The target is a Cyanovirin-N domain-containing protein from Calotrichaceae, and the sequence shown may be one domain of it. Its site spans strands and loops rich in basic side chains.

Target sequence: MKNLVKNLIKFSGITLTIITPLLAFSQESLAQSSFASSCNNSSIAGDTLSASCRTRNGSFKKTSIRIRGITNNNGNLVSVGRNRASNFQSSCNNIAIAGDTLSANCRRRNGSFNRTSIRVPGIQNKKWHLSY

Starting binder, an 86-residue minibinder: MTKKEFFDETYKQFKDAGFSEEEIKSILKELEKKIGKGNENLTEDNLFEAMEALKFYLEDELGLQYEEYEEAYEKIYDYIEKKLNQ

The site includes target K61 to R66 and H129 to S131 in strands, and R56, R68, R82 to A85 and W128 in loops. All structures and changes in binding described here are computed, not measured. Each design is made from the running best, initially the starting binder, and compared with it.

## Design 1: position 48

The first swap is F to D at position 48, in binder helix 3. The starting binder has no reliable pose, so F48 has no assignable partners. The design is predicted to bind worse and is dropped. It also lacks a dependable pose, leaving the cause unknown.

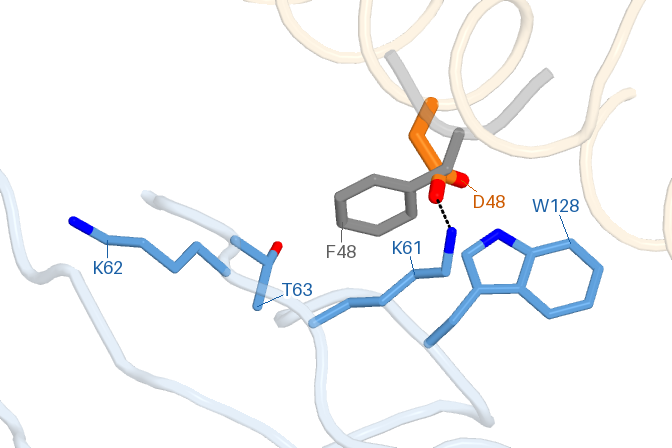
F to D at position 48 near target K61, T63 and W128, with the old side chain gray, the new one orange and target residues blue. Throughout, dashed lines are the polar contacts of just the one model drawn; a bond that most other predictions lack is treated as absent in the text.

## Design 2: position 48

The same residue, still without known partners, changes from F to E. Predicted binding is about the same, and the starting binder remains the running best. The placement stays uncertain, so this says little about the position.

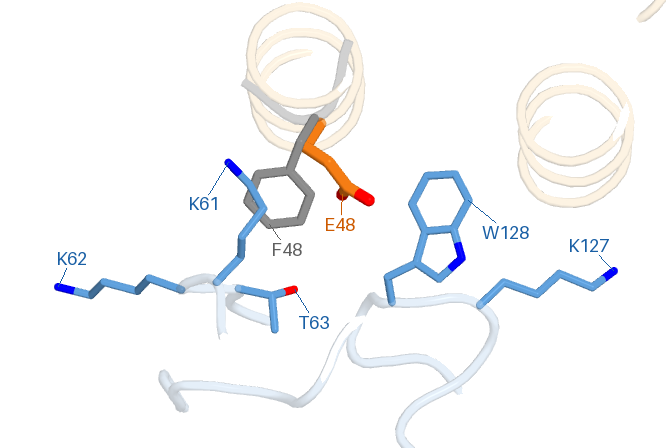
F to E at position 48, with target K61, T63, K127 and W128.

## Design 3: positions 65, 73 and 84

This design combines Q to F at position 65, in a binder loop, with Y to F at position 73 and L to I at position 84, in helix 4. None of the old residues has established contacts. Together the swaps are predicted to stabilize the complex greatly, and all are carried forward.

A credible pose emerges, with F65 against target R68, F73 against H129 and I84 against W128. Nonpolar packing may help seat the binder, but no single swap can be credited.

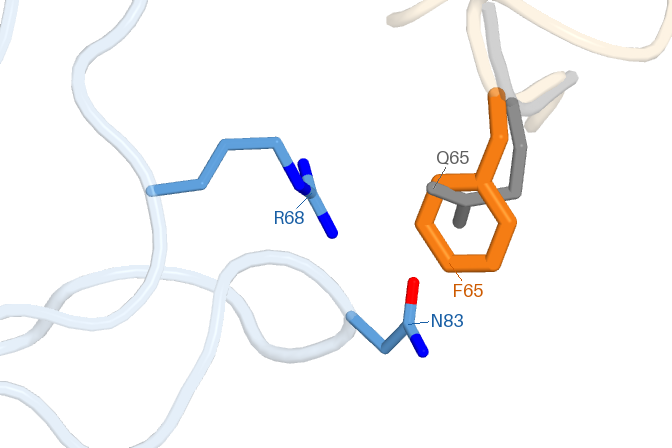
Q to F at position 65 beside target R68 and N83, with the old binder laid onto the new pose.

## Design 4: position 55

In helix 3, the swap is K to R at position 55. K55 hydrogen-bonds to target H129 and to the backbone of S64 and L130. The design is predicted to bind worse and is set aside. Its pose is no longer trustworthy; possibly the broader tip of arginine fits poorly where lysine's compact amine sits.

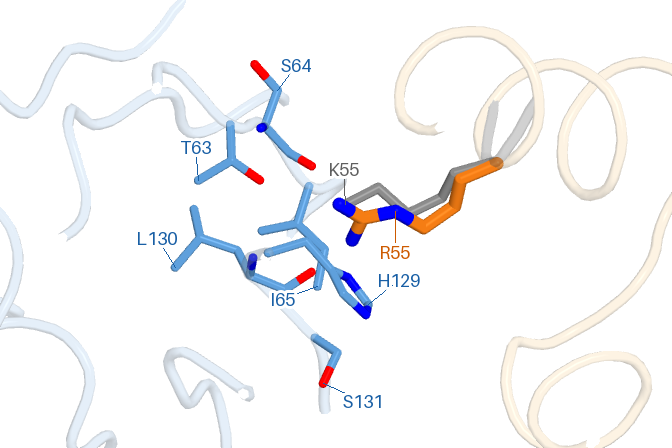
K to R at position 55, laid onto the earlier design's pose, with target S64, H129 and L130.

## Design 5: position 23

Helix 2 receives E to T at position 23, where E23 makes no lasting contact with the target. The design is predicted to bind better and becomes the running best. T23 has no steady partner either, so contacts do not explain the gain.

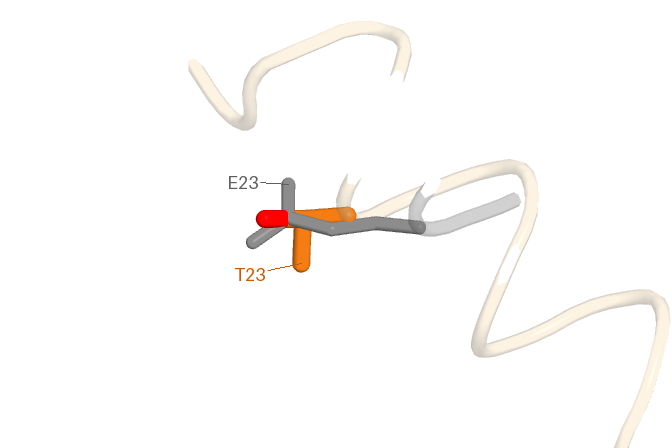
E to T at position 23, with no target residue close enough to be drawn.

## Design 6: position 78

The swap D to N at position 78 alters a helix 4 residue that only grazes target K127. It is predicted to destabilize the complex substantially and is not kept. N78 hydrogen-bonds to K127, and binder E44 gains a salt bridge with target K61. Removing a negative charge near the target's K127 and R56 may cost more than these contacts return.

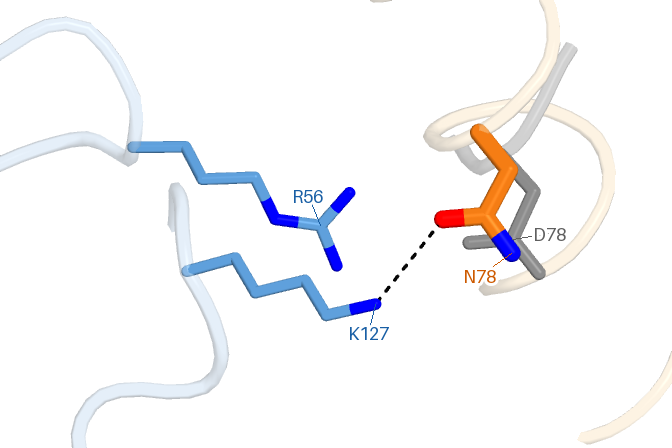
D to N at position 78, with target R56 and K127.

## Design 7: position 65

In the binder loop, F to N at position 65 replaces a ring lying against target R68 and N83. This design is predicted to bind much worse, so F65 stays. N65 only brushes those residues, and binder K55 and Y66 lose hydrogen bonds to target H129 and K126, respectively. The broad ring probably supplies packing that a small amide cannot, steadying nearby contacts too.

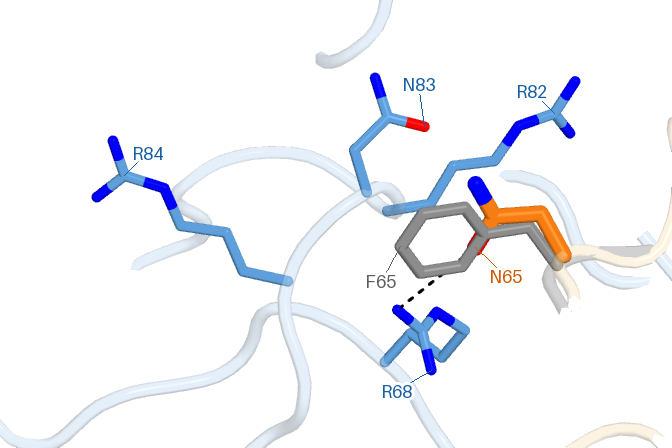
F to N at position 65, with target R68, R82, N83 and R84.

## Design 8: position 74

Helix 4 takes E to D at position 74. E74 rests against target K126 and hydrogen-bonds to H129. The swap is predicted to destabilize the complex and is discarded. D74 forms a salt bridge with K126 but no longer bonds to H129, and binder F73 also loses its packing there. The shorter acid may lack the reach this arrangement needs.

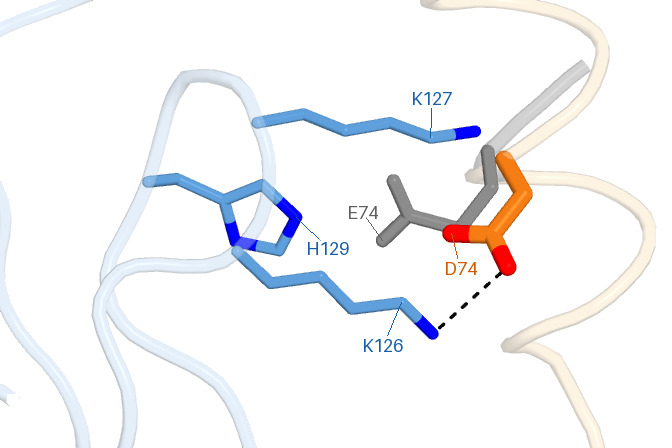
E to D at position 74, with target K126, K127 and H129.

## Design 9: position 45

The swap D to A at position 45, in helix 3, replaces an acid that forms a salt bridge with target K61. The design is predicted to bind worse, and D45 is retained. A45 has no persistent target contact, so the missing charge pair is the likely cost.

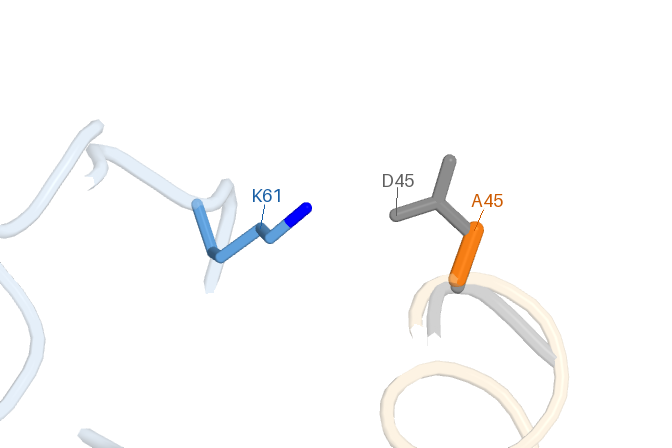
D to A at position 45, with target K61.

## Design 10: position 77

In helix 4, Y to M at position 77 changes a residue nestled against target W128 and H129. A large destabilization of the complex is predicted, and the running best stands. M77 touches the same residues, but binder K55 loses its hydrogen bond to H129. A flat, rigid ring probably supports these aromatic side chains better than flexible methionine does.

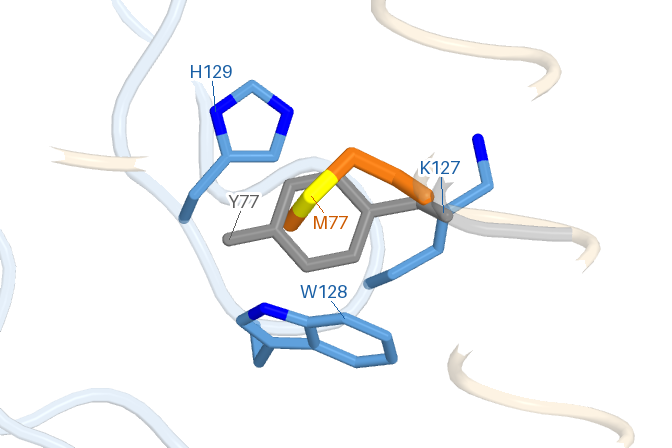
Y to M at position 77, with target K127, W128 and H129.

## Design 11: position 66

The swap is Y to E at position 66, in helix 4. Y66 hydrogen-bonds to target K126 and lies against S131 and Y132. The design is predicted to bind better and takes over as the running best.

E66 packs against S131 and hydrogen-bonds to it and to the Y132 backbone. Binder K55 gains packing against target H129, while binder F73 loses its contact with H129 and E74 its contacts with K126 and H129. The new hydrogen bonds, and added negative charge at a basic site, plausibly outweigh those losses.

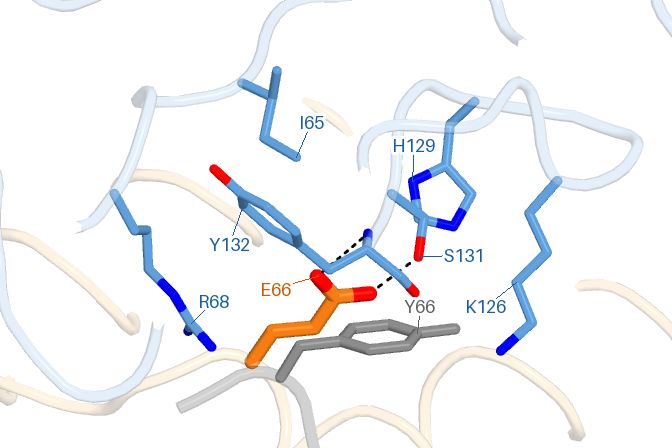
Y to E at position 66, with target K126, H129, S131 and Y132.

## Design 12: position 55

K to R at position 55 is now tested alongside E66. K55 packs against target H129 and hydrogen-bonds to it and to the S64 and L130 backbone. The design is predicted to bind far worse and is dropped. Of these contacts, R55 keeps only the bond to S64. As in design 4, charge is preserved, which suggests that lysine's shape is what matters.

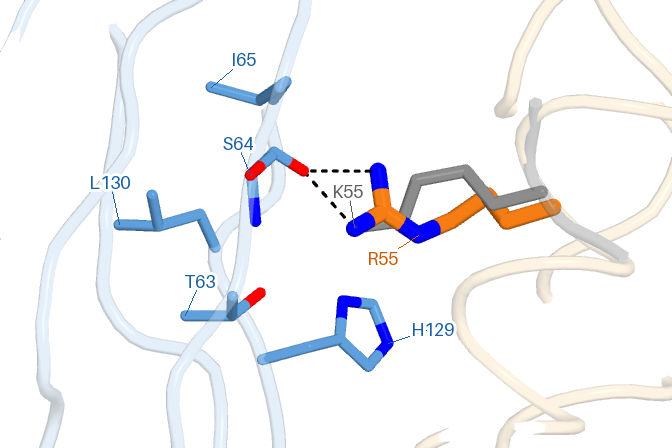
K to R at position 55, with target S64, H129 and L130.

## Design 13: position 48

F to D at position 48 returns, now with F48 modelled against target K61 and W128. The swap is predicted to destabilize the complex markedly, so F48 remains. D48 still touches both and forms a salt bridge with K61, but binder D45 loses its own bridge to that lysine, and binder K55 loses contact with H129.

In this pose, the acid seems to take over an existing charge pair while giving up aromatic surface. The neutral result for E48 came without a reliable pose and cannot test that idea.

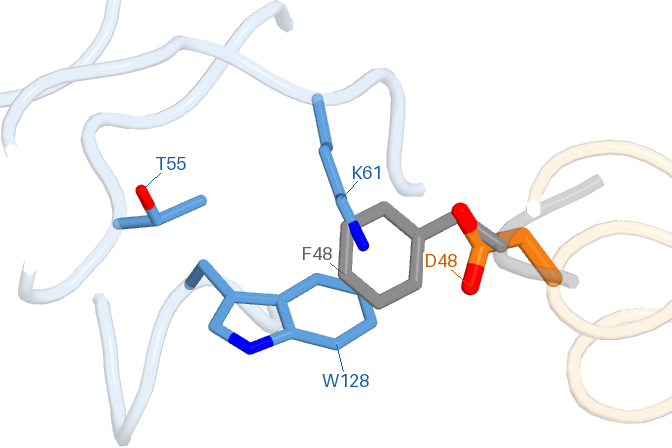
F to D at position 48, with target T55, K61 and W128.

## Design 14: position 52

Helix 3 receives E to V at position 52. E52 lies against target T63 and hydrogen-bonds to it and to the S64 backbone. The design is predicted to bind much worse and is not carried forward.

V52 touches T63 and S64, but its side chain cannot hydrogen-bond. Salt bridges also shift: binder E67 and E81 lose theirs to target R68 and R56, while binder E74 and D78 gain bridges to K127 and R56. E52 probably helps hold the binder in register along the strand.

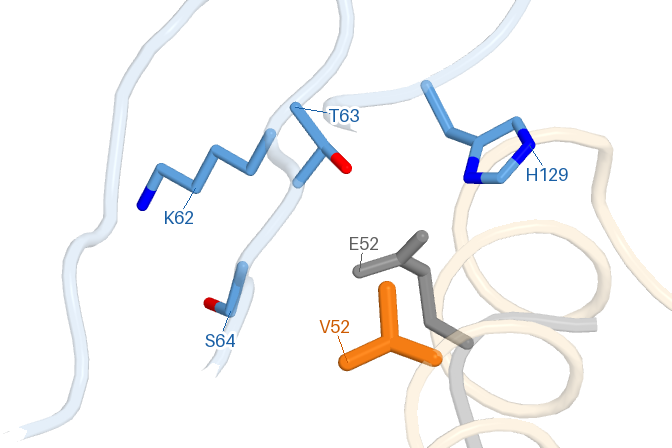
E to V at position 52, with target K62, T63, S64 and H129.

## Design 15: position 78

The swap D to Y at position 78 replaces the acid that lightly touches target K127. It is predicted to destabilize the complex strongly and is discarded. Y78 packs against target R56 and W128, while binder F65 loses contact with target R84. As with N78, new contacts apparently fail to compensate for the lost charge.

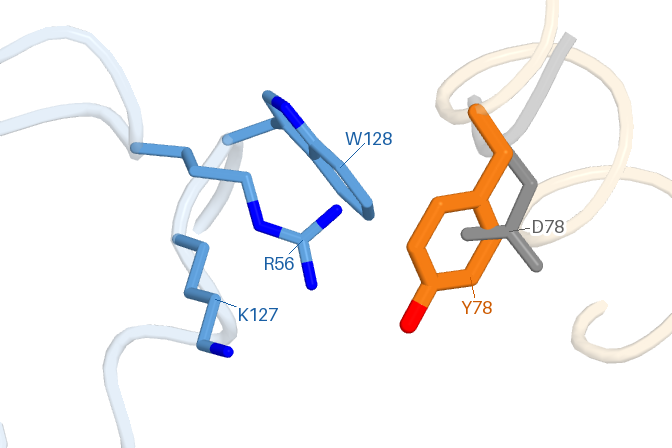
D to Y at position 78, with target R56, K127 and W128.

## Design 16: position 44

In helix 3, E to P at position 44 changes a residue in marginal contact with target N57 and K61. The design is predicted to bind far worse, leaving the running best unchanged. P44 has no steady target partner. So little lost contact hardly explains the effect; proline may disturb the helix, or the charge near K61 may matter.

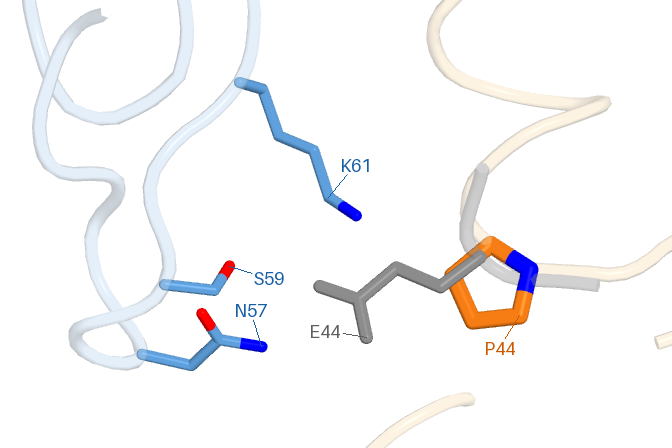
E to P at position 44, with target N57, S59 and K61.

## What the predictions favor

Design 11 is the overall best, carrying T23, F65, E66, F73 and I84. It has a confidently modelled interface and is predicted to bind far better than the starting binder.

Final sequence: MTKKEFFDETYKQFKDAGFSEETIKSILKELEKKIGKGNENLTEDNLFEAMEALKFYLEDELGLFEEEYEEAFEKIYDYIEKKINQ

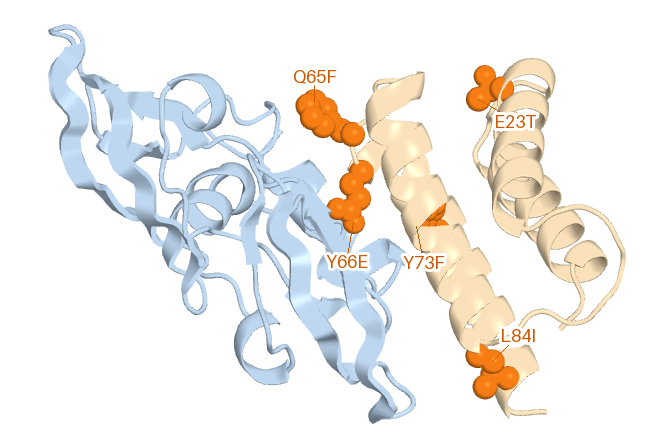
The whole final complex, with the target pale blue, the binder pale orange and side chains that differ from the start as orange spheres.

The predictions favor aromatic packing at binder F48 against target K61 and W128, at F65 against R68, N83 and R84, and at Y77 against W128 and H129. They also favor side chains that hydrogen-bond to the target's backbone and nearby polar groups: binder E52 at T63 and S64, K55 at S64, H129 and L130, and E66 at S131 and Y132.

Acids suit the basic surface, with binder D45 pairing with target K61 and D78 lying near K127. Binder D60, E67 and E81 bridge to target R66, R68 and R82, and R56, respectively, and binder F56 packs against target T48 and S64 to R66, though none of these binder positions is tested by a swap.

The predictions argue against replacing those rings with small polar or flexible side chains, removing the acids at binder positions 44, 45, 52 and 78, or making the seemingly conservative swaps to R55 and D74. At this site, an added contact is no gain in predicted binding if it costs a useful charge or displaces an existing interaction.